The binder covers a largely helical surface on an HTH tetR-type domain-containing protein from Robbsia, where hydrophobic side chains mix with polar groups and a short loop. The binder is a helical miniprotein of 74 residues.

Target sequence: MAEDKRLRHPPGGGYARGEETRLRIIEAAIGVFGERGFDAATTREIAQRAGVNPPALQYYFENKDGVYRACAEHMASTSRARFDPVLARVEAALKAGITEEEAIDLFCDLLDVLVEHLLNSTDYRSRHLFMARVQSGHAPDEGIEALRRKVSHPINRAATALLSRLSGLSSDDVALRMKSLMLFGQVFVFHVARPMALHLMKWNDFDADSIAAVKKMVREQTATTLRGWLTELRDTPAKK

Starting binder: SNAKTLYLLFLLFIALVNVYYDRKAKGDDDDDDDKIAKKIVKYMKYTHNFFKFWFGDGDMSEVEKFLDDLEDAV

Here is the predicted structure of the unmutated complex.
Amino acid sequence: MAEDKRLRHPPGGGYARGEETRLRIIEAAIGVFGERGFDAATTREIAQRAGVNPPALQYYFENKDGVYRACAEHMASTSRARFDPVLARVEAALKAGITEEEAIDLFCDLLDVLVEHLLNSTDYRSRHLFMARVQSGHAPDEGIEALRRKVSHPINRAATALLSRLSGLSSDDVALRMKSLMLFGQVFVFHVARPMALHLMKWNDFDADSIAAVKKMVREQTATTLRGWLTELRDTPAKK
Amino acid sequence: SNAKTLYLLFLLFIALVNVYYDRKAKGDDDDDDDKIAKKIVKYMKYTHNFFKFWFGDGDMSEVEKFLDDLEDAV
Repeated sequence: MAEDKRLRHPPGGGYARGEETRLRIIEAAIGVFGERGFDAATTREIAQRAGVNPPALQYYFENKDGVYRACAEHMASTSRARFDPVLARVEAALKAGITEEEAIDLFCDLLDVLVEHLLNSTDYRSRHLFMARVQSGHAPDEGIEALRRKVSHPINRAATALLSRLSGLSSDDVALRMKSLMLFGQVFVFHVARPMALHLMKWNDFDADSIAAVKKMVREQTATTLRGWLTELRDTPAKK
Repeated sequence: SNAKTLYLLFLLFIALVNVYYDRKAKGDDDDDDDKIAKKIVKYMKYTHNFFKFWFGDGDMSEVEKFLDDLEDAV
């Protein structure tokens, strides 16, 4: 080891180099956890794949649980980064006060990102395997918890806030929650019932053209639905 | 509860749809009842965890125990 031995908190350039090593271990671990599952994965195999010795891995993460938590946080952060721009726009717009049309457009923008996130399969095979284990319940709870905290909960909060601004209803109102569920449902069906969706559309897989088509239709249906809802709400008797 | 039973039936429906169309796309390779049953449970658990990820905010342990028991049985 010819480099500085201060790997835990390396200063300056050592920090950048230490972070590169940490990320290398995380990427290797995602592959190993995806291929082996949590129980069969070993820190020795992870270290070997990352090109580090086991003491270096122990230094960064302590044990297998520590490595897994870091993998889960990394996957969650990567997924979250796709949504950060639209989430920031929603937050800023809600603080500044928005028109009904701006709220509708932002809700559609949220759904655009969601379509891309769920249907665009450009990730490495190992990342797909890791996520499949998390989604199927065959991985430690830390995986799903990180994704919920960083991805689904913030998205739901943003969507709920937009619908509440449009309708004047509480975020706990059943009608608001039903509307949100159904609007997300039009996207989710392509993922949850993927074989049926591909068969009915006569598509072999989701590609750039099919994803663009889904985004276009989802935007049109969402805007029509929300405008119709606003009309219904204006016509609702006062005691409701 | 009735709501949990309806939810489990919903999961089963989605799983059956997925198995049907998946077999149709792949040319009917999977004619073993045990393999079909395992696929159904796999789809039910995946769909449940997907909805739990997006909408879960309550205690779903009864549903999860039922799905785990089904998985063990097949």

All interfaces here are modelled, and every effect on binding is computed from them rather than measured. Residues numbered above 100 belong to the target, the rest to the binder. Each design builds on the best design so far and is compared with it. Only improvements carry forward.

## Design 1

Problem: Say we engineer N18W+F53M into the binder. Gain, loss, or no real change in binding?

Solution: A predicted gain, and both replacements stay. On helix 1, W18 trades asparagine's hydrogen bond to the V192 backbone for packing against V192, R194 and P195. On helix 2, M53 keeps L147, R148 and a backbone hydrogen bond to S152, but loses I144 and V151. Neither replacement can be credited alone.

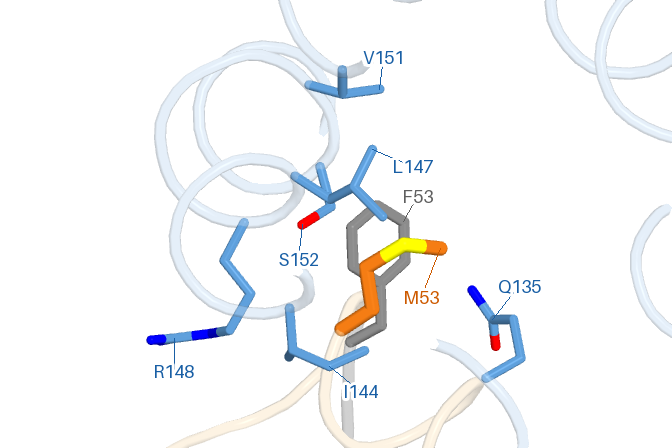
F53M, with the old side chain gray, the new one orange, and target residues including L147, R148 and S152 blue. Here and below, any dashes link polar atoms that lie close in one sampled model; the description keeps to bonds found in a majority of the models.

## Design 2

Problem: Is this binder improved by K52Q?

Solution: It appears not; predicted binding hardly changes. Position 52, on helix 2, exchanges contact with I144 for a backbone hydrogen bond to R148, while M53 stops resting against R148. These shifts may cancel.

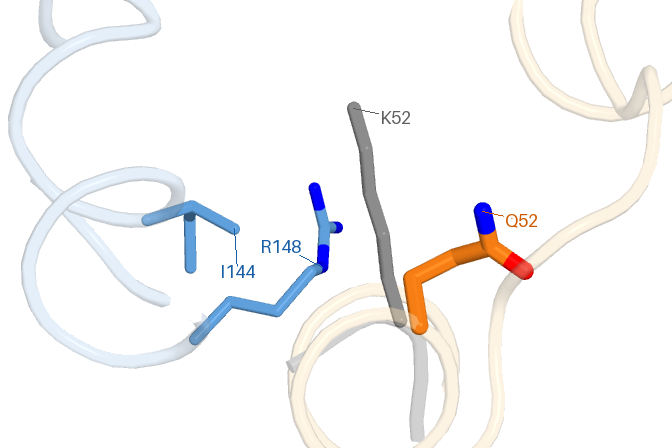
K52Q with target residues I144 and R148.

## Design 3

Problem: Hypothetically, would Y21V+Y46L make binding worse or better?

Solution: Far worse, by prediction. Y21 on helix 1 spans P195, M196 and H199, whereas valine reaches only P195. L46 on helix 2 keeps Q135 and adds S136. The lost contacts suggest position 21, though this pair cannot settle it.

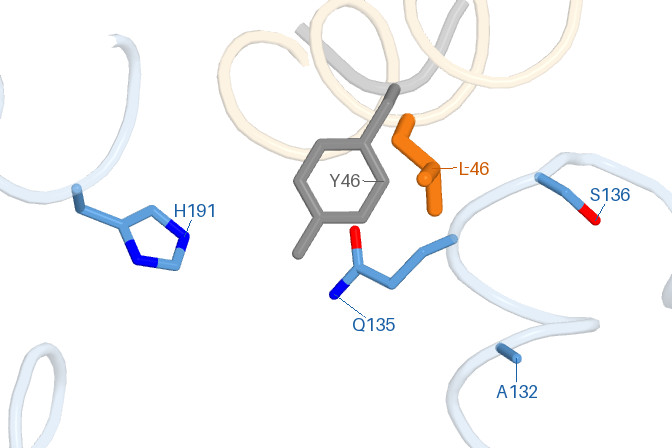
Y46L with target residues A132, Q135, S136 and H191.

## Design 4

Problem: What does K45R do to the strength of the complex?

Solution: Nothing notable is predicted. Lysine on helix 2 only grazes the stretch from Q135 to H138. Arginine settles against S136 and G137, but the binder's E71 loses its hydrogen bond to H138, perhaps offsetting that.

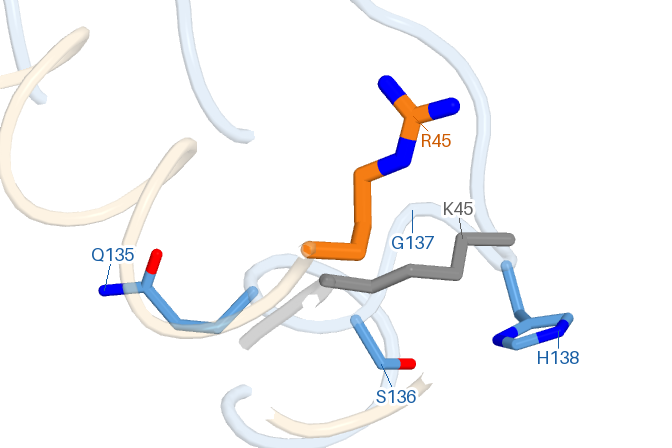
K45R beside target residues Q135 through H138.

## Design 5

Problem: Say we introduce Y21V alone. Gain, loss, or no real change?

Solution: A large predicted loss. Valine again keeps P195 and gives up M196 and H199, and it does the damage without Y46L. A short, branched side chain apparently cannot cover the surface that tyrosine's ring spans.

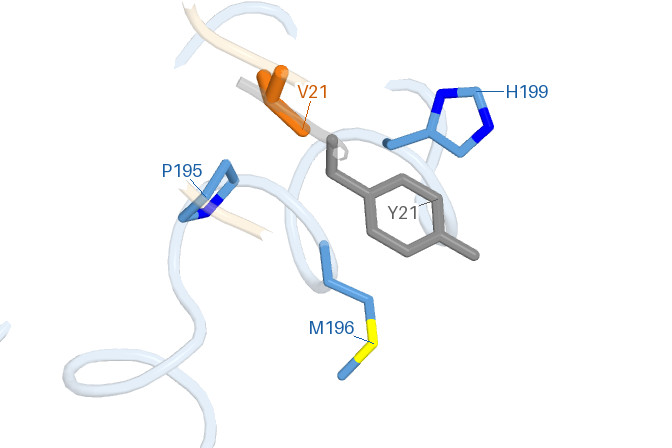
Y21V with target residues P195, M196 and H199.

## Design 6

Problem: Is the binder improved by K24R+F50L?

Solution: It appears not; modelled binding worsens sharply. F50 on helix 2 nestles among L118, F188, H191 and V192. Leucine loses L118 and H191 and picks up Q135, while R24 on helix 1 loosens its contact with H199. A new contact between W54 and V151 does not make up the difference.

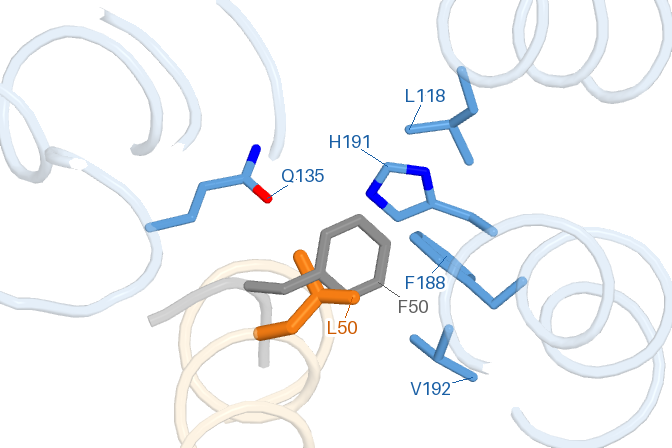
F50L with target residues L118, Q135, F188, H191 and V192.

## Design 7

Problem: Would D22N+E71D make binding worse or better?

Solution: Neither, by prediction. N22 on helix 1 eases away from P195. On helix 3, the shorter D71 stops packing against H138 but retains the hydrogen bond, which may be enough. The binder's N49 also gains contact with I144.

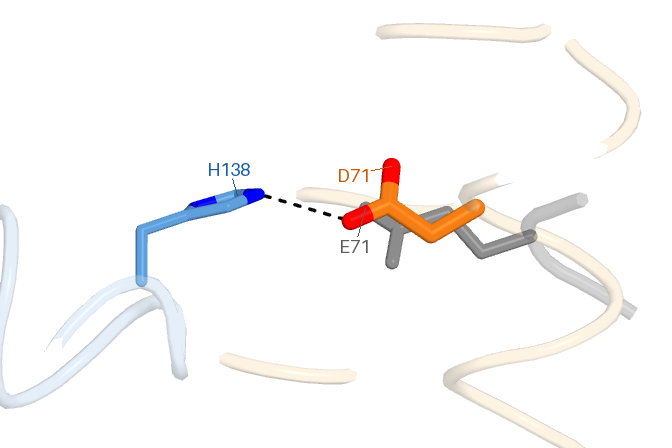
E71D with target residue H138.

## Design 8

Problem: What does Y46P+E71P do to the strength of the complex?

Solution: It weakens it in the model. P46 still meets Q135 and adds S136, but P71 loses H138. Both sit in helices, where proline cannot donate a backbone hydrogen bond, so helix distortion may contribute too.

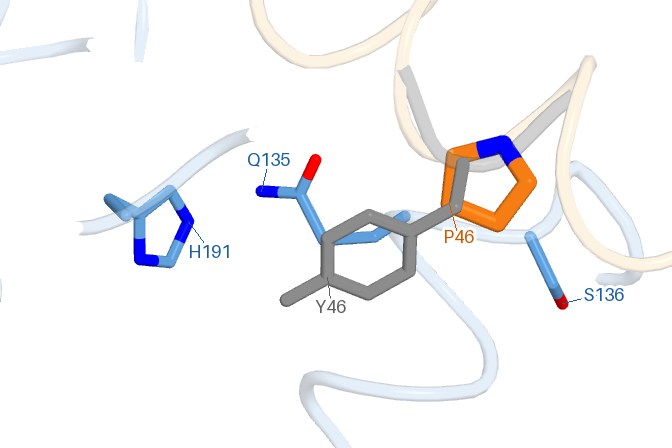
Y46P with target residues Q135, S136 and H191.

## Design 9

Problem: Say we build in W18N+W54M. Gain, loss, or no real change?

Solution: No real change is predicted. N18 recovers its bond to the V192 backbone but packs only against P195. On helix 2, M54 keeps S152 and F188, losing L114, I155 and the backbone bond to N156, and M53 loses R148. A new salt bridge from K52 to D141 and contact between N49 and I144 may compensate.

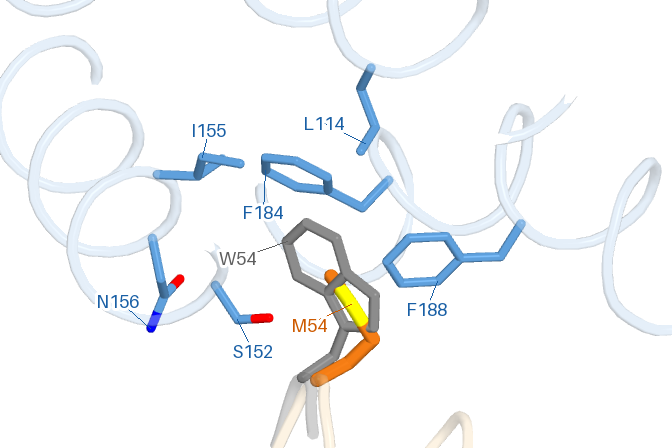
W54M with target residues including L114, S152, I155 and F188.

## Design 10

Problem: Is the binder improved by F50L alone?

Solution: It appears not; predicted binding worsens. This time leucine touches H191 and makes a backbone hydrogen bond to Q135, but leaves L118, F188 and V192. Both leucine designs lose L118, suggesting that this hydrophobic patch needs phenylalanine's reach.

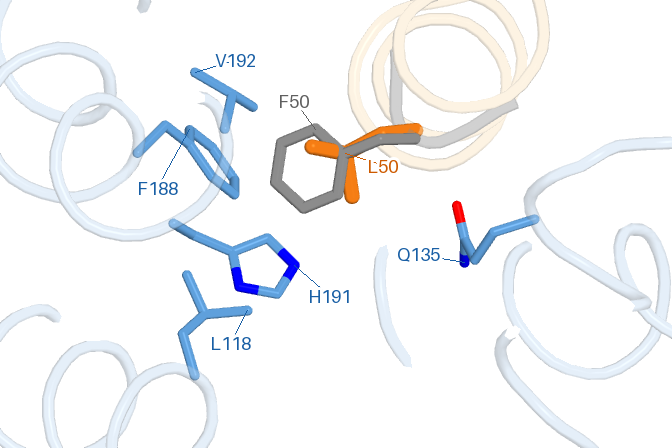
F50L among target residues L118, Q135, F188, H191 and V192.

## Design 11

Problem: Hypothetically, would I14V+F55Y make binding worse or better?

Solution: Better, by prediction, and both carry forward. Position 14 on helix 1 just brushes V192 either way. Y55 on helix 2 lies against L181 and F188 as phenylalanine does, and neighbouring W54 gains packing against N156. Such similar contacts do not reveal which replacement helps.

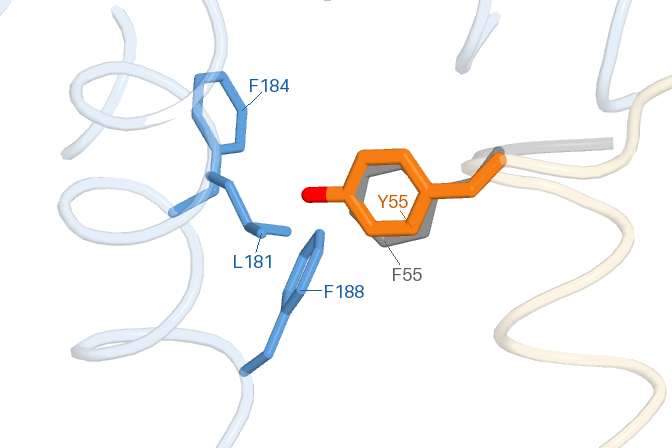
F55Y with target residues L181, F184 and F188.

## Design 12

Problem: What does N2S do to the strength of the complex?

Solution: Nothing notable in the model. At the start of helix 1, neither small polar residue makes lasting contact with the target.

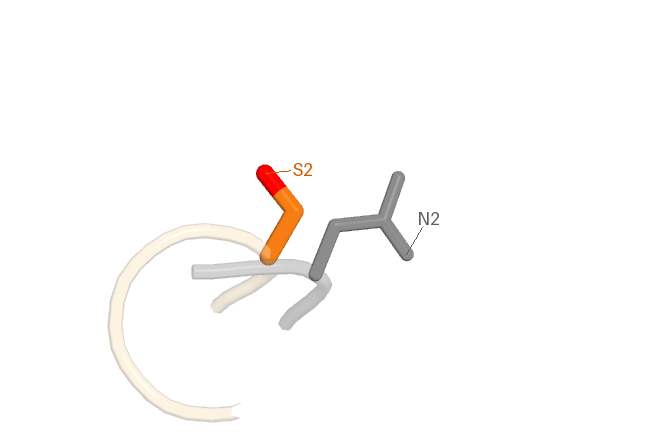
N2S, with no target residue near enough to draw.

## Design 13

Problem: Say we engineer in N49F+F50R. Gain, loss, or no real change?

Solution: A large predicted loss. Beforehand, N49 on helix 2 hydrogen-bonds to the Q135 backbone and F50 covers its hydrophobic patch. Afterwards, the binder cannot be placed reliably, so the new contacts are unknown. Removing a hydrogen-bonding amide and pushing a charge among nonpolar groups are both plausible causes.

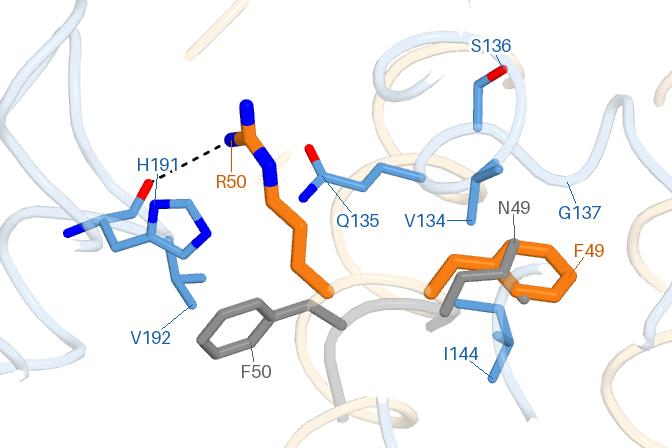
N49F+F50R with target residues including Q135, H191 and V192.

## Design 14

Problem: Is the binder improved by D22G+N49S?

Solution: It appears not; computed binding worsens. S49 preserves the Q135 contacts, while G22 only skims P195. V14 and W18 gain interactions with V192, and Y46 with Q135, but F50 loses L118 and W54 loses F184. That lost packing, or glycine loosening helix 1, may be responsible.

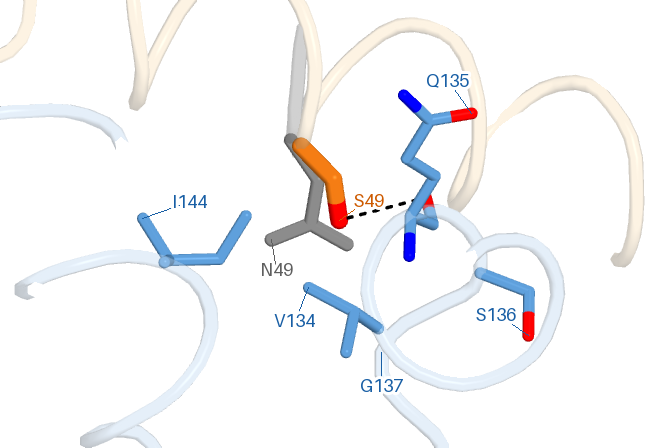
N49S with target residues V134 through G137 and I144.

## Design 15

Problem: Would D22S+K24L make binding worse or better?

Solution: Neither, by prediction. Contact with P195 fades at position 22, as does contact with H199 at position 24. These helix 1 contacts seem dispensable, unlike those Y21 makes with the same target residues.

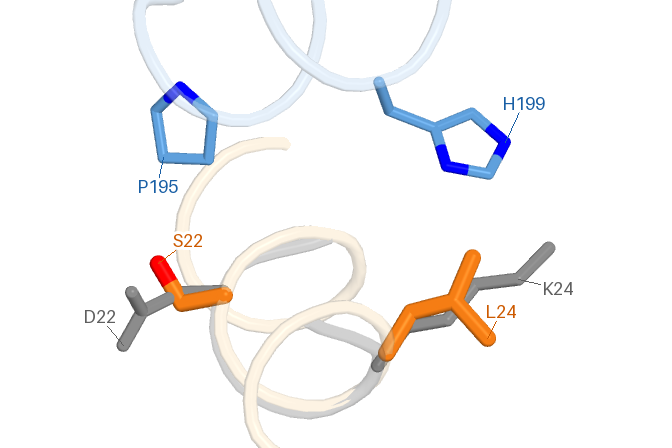
D22S+K24L with target residues P195 and H199.

## Design 16

Problem: What does Y46W+E71Q do to the strength of the complex?

Solution: It is predicted to weaken it. W46 rests against Q135 and H191 but lacks tyrosine's hydrogen bond to H191, and Q71 loses the bond to H138. Helix 1 contacts also rearrange around V192, with V17 leaving M196 and D22 leaving P195. Either replacement could be responsible.

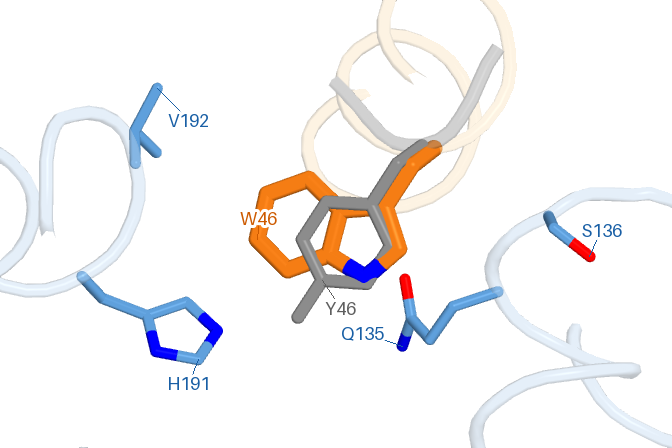
Y46W with target residues Q135, S136, H191 and V192.

## Design 17

Problem: Say we introduce Y43R. Gain, loss, or no real change?

Solution: A predicted gain, and the replacement stays. Neither residue at this helix 2 position holds a contact with the target, although W18 newly meets A193. The effect may be indirect, and the contacts do not clearly explain it.

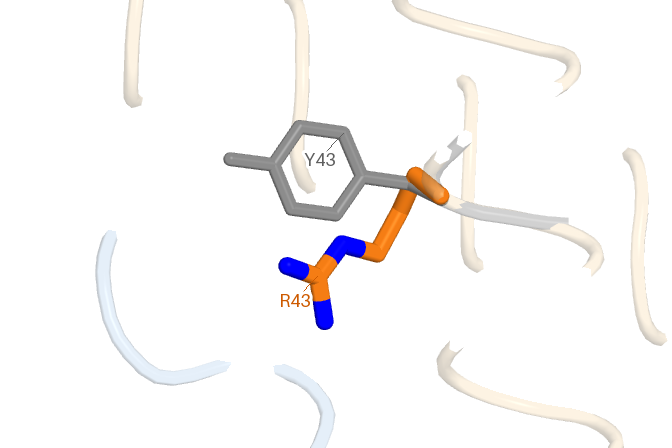
Y43R, with no target residue near enough to draw.

## Design 18

Problem: Is the binder improved by K45L?

Solution: It appears not; predicted binding stays about the same. Lysine rests against S136, whereas leucine only grazes Q135 and S136, and N49 loses I144. With arginine also neutral, position 45 seems tolerant.

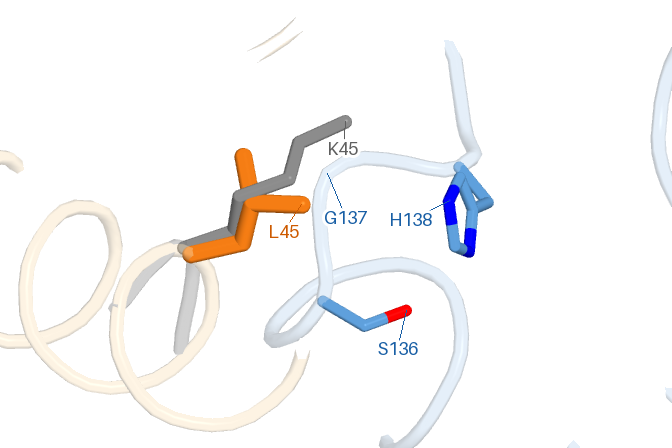
K45L with target residues S136, G137 and H138.

## What the target favors

The best design overall is design 17, carrying I14V+N18W+Y43R+F53M+F55Y. It is predicted to bind far better than the start, with a confidently modelled interface.

Final binder: SNAKTLYLLFLLFVALVWVYYDRKAKGDDDDDDDKIAKKIVKRMKYTHNFFKMWYGDGDMSEVEKFLDDLEDAV

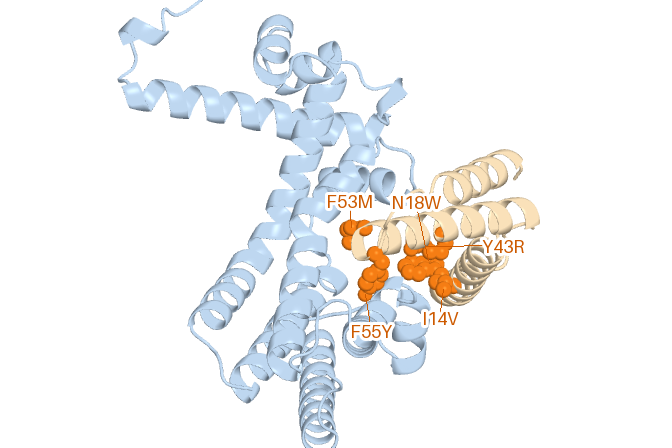
The final complex, with the target pale blue, the binder pale orange, and side chains that differ from the start as orange spheres.

The predictions most clearly favor two aromatic anchors on the binder: Y21 across P195, M196 and H199, and F50 against L118, F188, H191 and V192. A smaller aliphatic replacement at either costs predicted binding. W18, M53, W54 and Y55 extend the hydrophobic coverage, though their changes come only in pairs, and giving up both tryptophans is tolerated.

Around these, the predictions favor keeping hydrogen-bonding side chains: Y46 near A132 and H191, N49 at the Q135 backbone, and an acidic residue at 71 facing H138. This evidence also comes from paired replacements. Arginine is favored over tyrosine at 43, for unclear reasons, while positions 2, 22, 24 and 45 accept some variation.

The predictions argue against shrinking the anchors and, less directly, against a charge at 50 or proline or glycine at the helical positions tried.